# Side-chain preferences of a minibinder against an HxlR family regulator

The target is an HxlR family transcriptional regulator from *Amycolatopsis*, possibly one domain of it, and the binder has 88 residues.

Target sequence: MTRPSSQEITAEDAERLRKLHDARQLFGGDWMTAILLALKSGPKHYTELLGMVGTLNHAAAANNWSGRPRVLHASVLTRTLKTMTADRLIIRDQEPGVFPPSVVYSLAPATREALDAMQPLADWVSRHPDIVDQARHRRRDDSDGARRSA

Starting binder: MKLTKEQILNVLHEMHWEMMEFIDDDDDDDDDDDDDDSDDSQIISDFDMFIKFLDRMENSDHPAKSLFKRRKEQAEELYENFMELLKQ

This is the structural model for those sequences.
Amino acid sequence: MTRPSSQEITAEDAERLRKLHDARQLFGGDWMTAILLALKSGPKHYTELLGMVGTLNHAAAANNWSGRPRVLHASVLTRTLKTMTADRLIIRDQEPGVFPPSVVYSLAPATREALDAMQPLADWVSRHPDIVDQARHRRRDDSDGARRSA
Amino acid sequence: MKLTKEQILNVLHEMHWEMMEFIDDDDDDDDDDDDDDSDDSQIISDFDMFIKFLDRMENSDHPAKSLFKRRKEQAEELYENFMELLKQ
Repeated sequence: MTRPSSQEITAEDAERLRKLHDARQLFGGDWMTAILLALKSGPKHYTELLGMVGTLNHAAAANNWSGRPRVLHASVLTRTLKTMTADRLIIRDQEPGVFPPSVVYSLAPATREALDAMQPLADWVSRHPDIVDQARHRRRDDSDGARRSA
Repeated sequence: MKLTKEQILNVLHEMHWEMMEFIDDDDDDDDDDDDDDSDDSQIISDFDMFIKFLDRMENSDHPAKSLFKRRKEQAEELYENFMELLKQ
């Protein structure tokens, strides 16, 4: 029985790629991490989420990758929440028989595990500021150049 | 109807949730289409975008245009409530 050569793609590599791709598909949306962080401390009403995600985004604005301020429109937040609910990443609870409506969102237990699993990558970013800062700066410069050209 | 700011935002959220299948998911992702800083200015912008969407759908050939008309009237009333709160 011979070992696979070091140049071959193993079944383990293919499986790893598939799983990492799945994770990016589930959690790669622009506002998703901010929503997850806002829900980390417990269930939140929609209006609390709107304020908290806006605050988190504003606090991070100087380091955004696009080089432009990002504005969270209510329709975009609602679309993101609807997608996350359909994917069973968060739980939507609407109080019955109450008008005006009041909706509460919470993390599904598996989603809390996923958020915790992201911490080592965040730690890597903290340990490599030169790589991250250079990449972010280059991308901001490219984006500004493209917008200024006719 | 006379609602608080929080109640107004909750009603708007439910209207968006209801209408989401009709709203183009490409239209409102642009990060540079609004440079206002205040929360109230953002709410006004969200109302403006939503009411313009509903007006467009009301004036279309869509079979649900009477629904869009009713929702536009409701959104306009909700917006007027919000604007009155800002005067206080």

The site spans the target's helical residues Y46, T47 and A74 to T85, strand residues R92 and Y105, and loops around H73 and P101. The binder faces it with two helices and an acidic loop. All structures and outcomes here are computed, and none has been measured. Each mutant carries replacements in the running best, initially the starting binder.

## 1. Binder positions 17, 34, 42 and 49

The first mutant combines W17→Y, D34→V, Q42→H and M49→A. W17, in the first helix, lies against target T78, L81, K82, R92 and Y105. Q42 and M49, in the second, meet target H73, while loop residue D34 has no lasting partner.

This set is predicted to reduce affinity. Y17 loses target L81 and Y105, and the hydrogen bond from position 42 and packing from 49 disappear, so several losses may contribute.

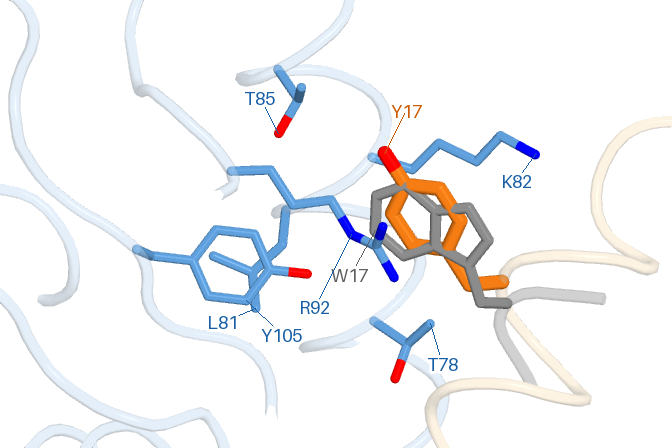
W17→Y beside target T78, L81, K82 and Y105, with the old side chain gray, the new orange and target residues blue. Each close-up shows one of several predicted models, with close polar atoms joined by dashes; a bond that most other predictions lack is treated as absent in the text.

## 2. Binder position 10

N10→L replaces a first-helix residue resting on target P101. The change is roughly neutral for predicted binding and is not kept. Leucine also reaches target Y46 and T47, but binder L3 leaves target P100, perhaps cancelling the gain.

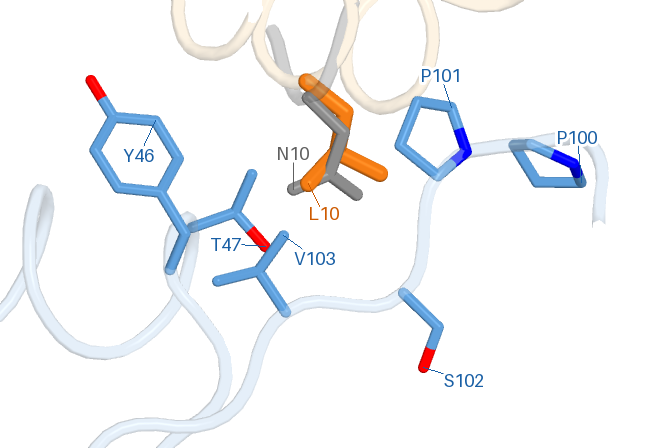
N10→L near target Y46, T47 and P101.

## 3. Binder positions 3, 24, 28 and 32

L3→N, D24→E, D28→A and D32→L all fall in loops. L3 and D28 touch target P100 and V76, while D24 and D32 graze target R79 and P69.

Owing to these replacements, the modelled complex weakens greatly. The binder shifts, and of the new residues only L32 even brushes the target, at H73. Peripheral contacts may together help hold the pose.

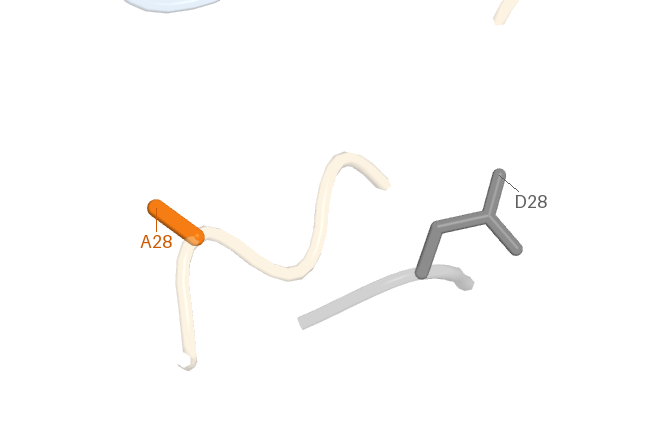
D28→A, with the old binder overlaid on the new pose and no target residue near enough to draw.

## 4. Binder positions 32 and 42

D32→Y alters the aspartate skimming target P69, and Q42→V the glutamine hydrogen-bonded to target H73. Predicted affinity afterwards stands above that of the running best, and both are carried forward.

V42 packs against target V71 and H73, while Y32 only grazes H73. Nonpolar packing may suit this target loop better than a hydrogen bond, although neither replacement is isolated.

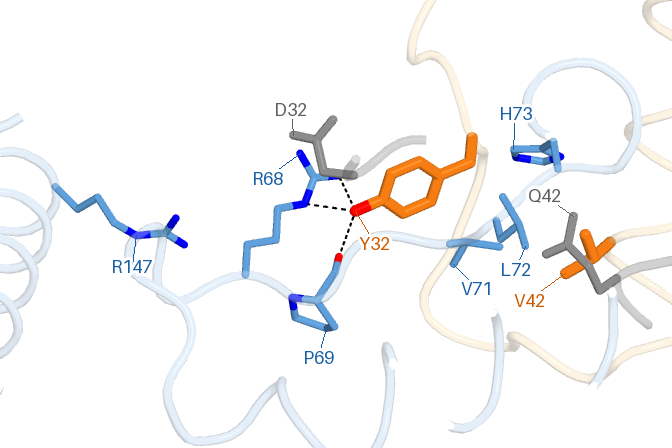
Q42→V and D32→Y near target P69, V71 and H73.

## 5. Binder positions 17 and 28

This mutant pairs W17→F with D28→Y. W17 now also touches target T85, and D28 forms a salt bridge with target R79.

The mutant is predicted to perform far worse than the running best. F17 no longer reaches target L81, T85 or Y105, and Y28 trades the salt bridge for packing on target S75 and R79. The smaller ring at 17 is a plausible, unisolated cause.

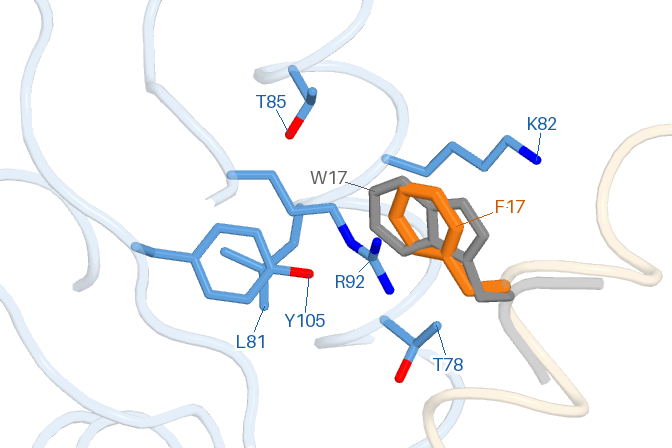
W17→F among target T78, L81, K82, T85, R92 and Y105.

## 6. Binder position 17

W17→L alone replaces the indole spanning the target's helix and strands. Its predicted effect on binding is a reduction. Leucine keeps only target T78 and K82, suggesting that hydrophobicity cannot substitute for tryptophan's breadth.

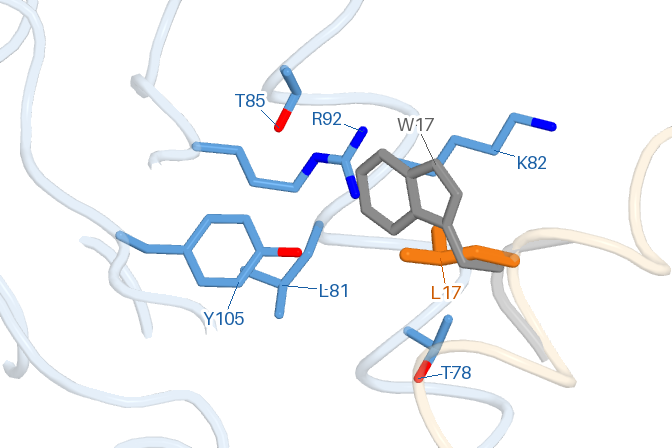
W17→L beside target T78, K82, R92 and Y105.

## 7. Binder position 17

W17→D puts a carboxylate where the indole meets target K82, R92 and their neighbours. It is predicted to reduce affinity sharply. D17 gains a salt bridge to target K82 and keeps the backbone hydrogen bond there, but loses all the packing, which evidently matters more than complementary charge.

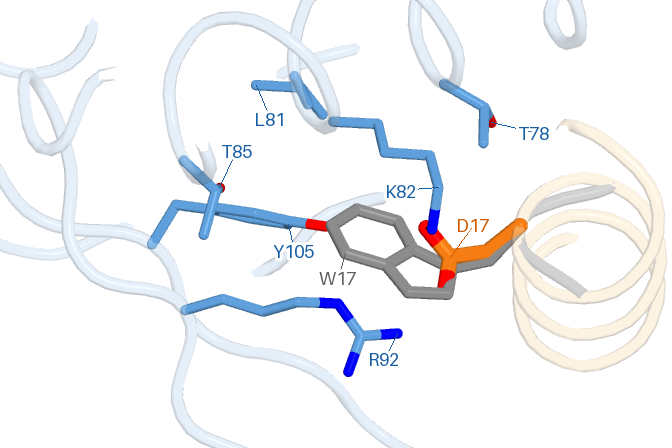
W17→D beside target L81, K82, R92 and Y105.

## 8. Binder positions 16 and 37

H16→N alters a first-helix residue lying on target A74, S75 and T78, and D37→W a loop residue without a steady partner. The change is about neutral for predicted binding, and neither is retained. N16 loses target A74 while W37 finds target V71; the effects may offset or both be small.

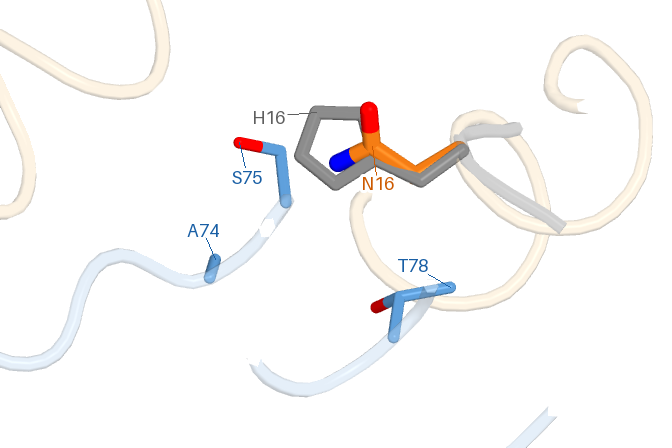
H16→N beside target A74, S75 and T78.

## 9. Binder positions 9, 28, 37 and 45

The replacements are L9→A, D28→P, D37→P and S45→N. L9 touches target L50, D28 pairs with target R79, D37 is free, and S45 skims target H73.

With these, the predicted complex weakens. The prolines find target V71, H73 and V76, but the salt bridge goes, A9 hardly reaches the target, and binder W17 leaves target T78. Proline's rigidity may also reshape the loop unfavourably.

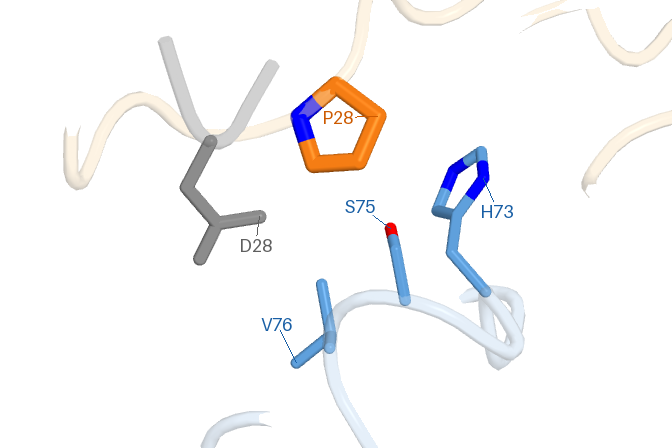
D28→P near target H73, S75 and V76, with the old binder overlaid on the new pose.

## 10. Binder positions 6, 13, 14 and 32

This mutant carries E6→N, H13→M, E14→Q and Y32→D. In the first helix, E6 hydrogen-bonds to target T47, H13 to target T78 and Y105, and E14 pairs with target R92. Y32 grazes target H73.

Predicted affinity stands far below that of the running best, and the binder cannot be placed reliably. Disrupting several polar anchors together is a likely cause, but no new contacts can be read.

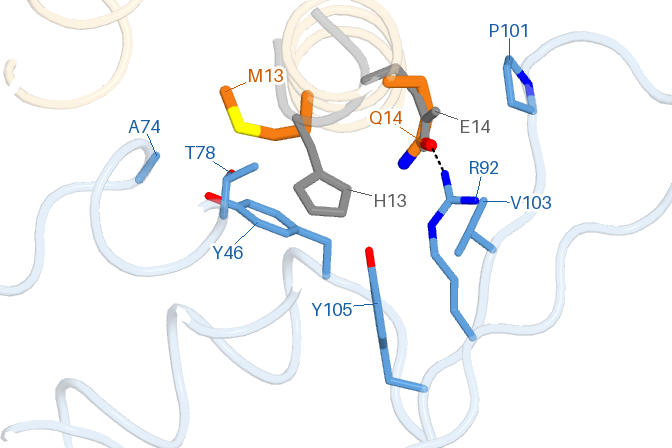
H13→M and E14→Q with target Y46, T78, R92 and Y105.

## 11. Binder positions 9, 10, 16 and 20

L9→I, N10→D, H16→M and M20→L run along the first helix. L9 touches target L50, N10 packs and hydrogen-bonds at target P101, and H16 and M20 together cover target A74, S75, T78, R79 and K82.

This form is predicted to perform better and becomes the running best. I9 moves onto target Y46 and T47, D10 keeps only its packing, and M16 and L20 cover much the same surface as before. Binder D46 switches its hydrogen bond from target H73 to S75. A closer nonpolar fit is plausible, but the credit cannot be divided.

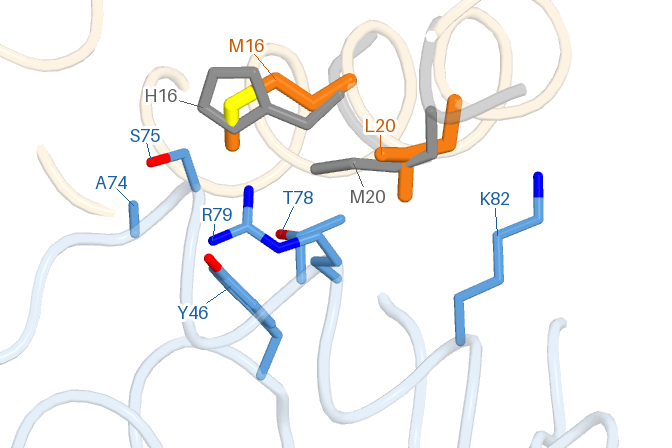
M20→L and H16→M along target A74, S75, T78, R79 and K82.

## 12. Binder positions 1, 16, 32 and 46

Here M1→W, M16→Y, Y32→N and D46→S come together. M1 touches target F99, and M16 target A74, S75 and T78. Y32 and second-helix D46 now both pack on target H73 and hydrogen-bond to S75.

The predicted effect is a large reduction in binding. W1 and N32 find no stable partner, Y16 loses target A74, and S46 keeps only a hydrogen bond to the A74 backbone. Loosening the grip on this target segment probably contributes.

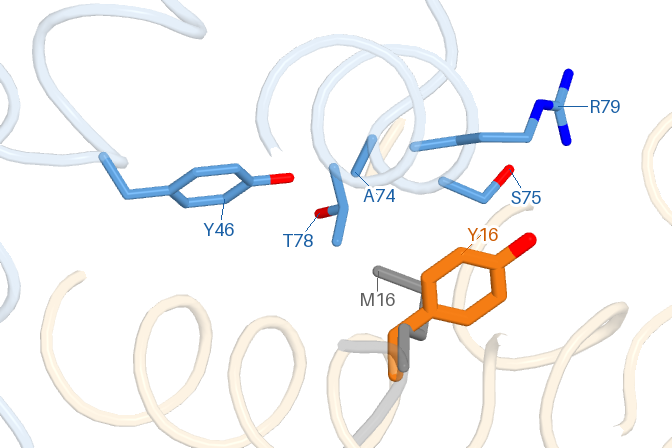
M16→Y beside target A74, S75 and T78.

## 13. Binder position 28

D28→W replaces the loop aspartate paired with target R79. It is predicted to enhance affinity and is carried forward.

W28 packs on target S75 and R79, while binder D30 takes over the salt bridge and binder E21 forms another with target K82. The loop seems to gain packing without sacrificing charge pairing. Tyrosine touched the same residues in mutant 5, but W17→F obscures that comparison.

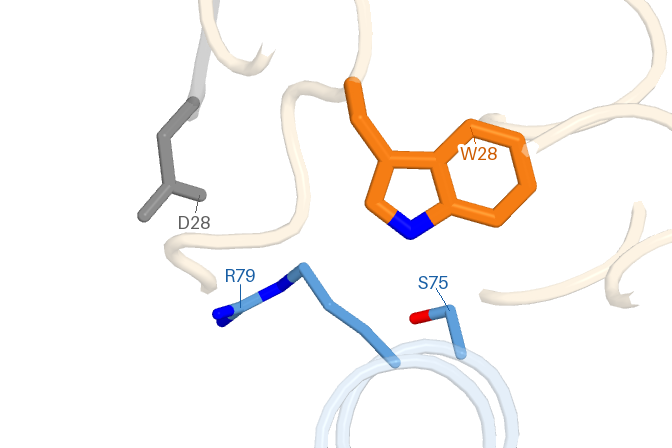
D28→W beside target S75 and R79, with the old binder overlaid on the new pose.

## 14. Binder positions 20, 28, 34 and 49

This mutant combines L20→D, W28→T, D34→I and M49→S. L20 lies on target T78, R79 and K82, and W28 on target S75 and R79. D34 now hydrogen-bonds to the backbone of target V71, and M49 skims target S75.

The change hurts predicted binding. D20 and T28 make polar contacts with target R79, but I34 loses V71 and binder E21 loses its salt bridge. The added polar bonds apparently fail to repay these losses and the reduced packing.

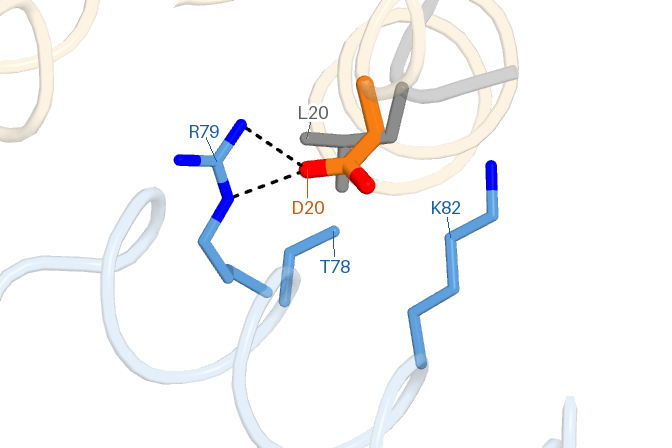
L20→D beside target T78, R79 and K82.

## 15. Binder positions 10, 14, 30 and 42

The replacements are D10→L, E14→R, D30→A and V42→A. D10 brushes target Y46, T47 and P101, E14 and D30 pair with target R92 and R79, and V42 rests on target V71 and H73.

Owing to this set, the predicted complex weakens severely, with no dependable binding orientation. Arginine at 14 could repel target R92, but lost pairing at 30 and reduced bulk at 42 are also candidates.

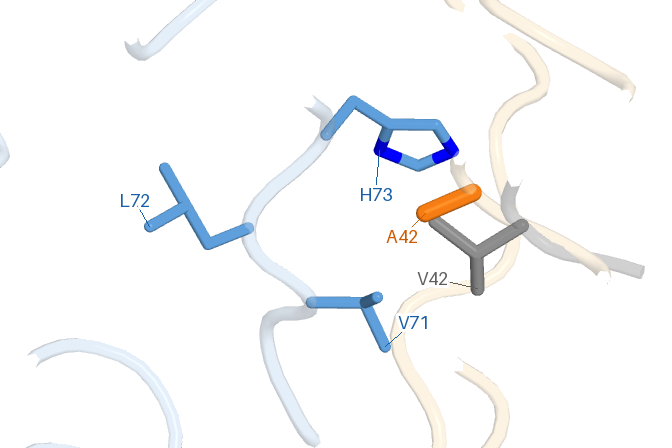
V42→A near target V71, L72 and H73, with the mutant overlaid on the earlier design's pose.

## 16. Binder positions 13 and 33

H13→L is paired with D33→E. H13 packs on target Y46 and T78 and hydrogen-bonds to target T78 and Y105, while D33 has no regular contact.

Predicted affinity stands far below that of the running best. L13 touches target Y46 and A74 but cannot bond to the hydroxyls, and binder D46 loses target S75. Since E33 also stays free, losing histidine is the likelier cause.

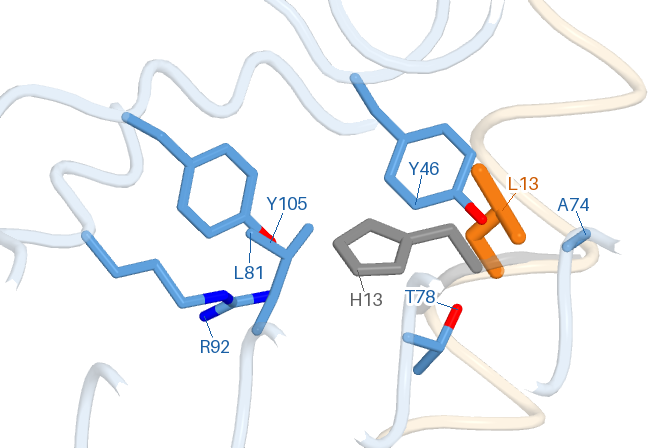
H13→L among target Y46, A74, T78 and Y105.

## 17. Binder positions 1 and 45

M1→L alters a terminus now without steady contact, and S45→N a second-helix residue grazing target H73. This form is predicted to perform about on a par with the running best and is not kept. Both positions remain marginal, which probably explains the tolerance.

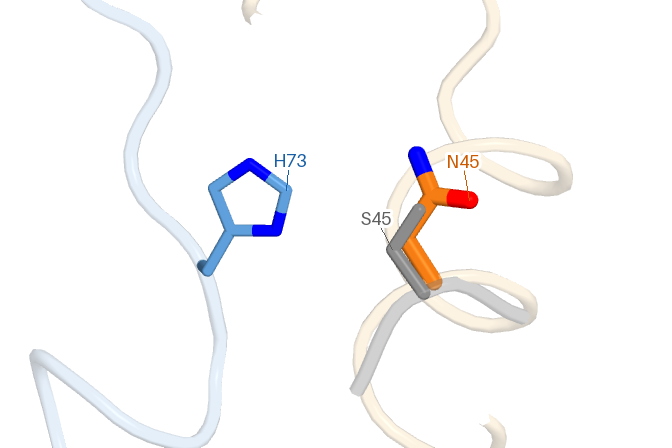
S45→N near target H73.

## What the target favors

The best design is mutant 13, carrying L9→I, N10→D, H16→M, M20→L, D28→W, D32→Y and Q42→V. Its interface is confidently modelled, and its predicted binding is far better than at the start.

Final binder: MKLTKEQIIDVLHEMMWEMLEFIDDDDWDDDYDDDDDSDDSVIISDFDMFIKFLDRMENSDHPAKSLFKRRKEQAEELYENFMELLKQ

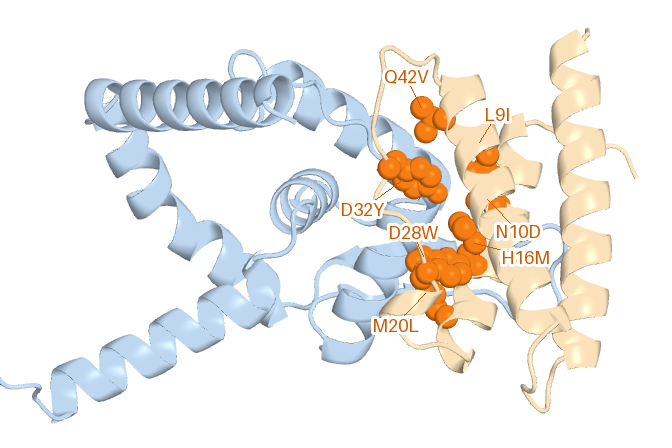
The final complex, with the target pale blue, the binder pale orange and side chains differing from the start as orange spheres.

The predictions most clearly favor tryptophan at binder position 17, spanning the target's helix and strands, and tryptophan over aspartate at 28, against target S75 and R79. Histidine at 13, bonding to target T78 and Y105, is also well supported.

Evidence from combined replacements is less certain. It favors nonpolar side chains at binder positions 9, 16, 20 and 42, acids at 14 and 30 facing target R92 and R79, and binder Y32 and D46 around target H73 to S75. Binder positions 1, 10 and 45 appear more tolerant. The predictions argue against shrinking W17, removing the hydrogen-bonding groups at 13 and 14, or trading the packing at 17 or 20 for a salt bridge.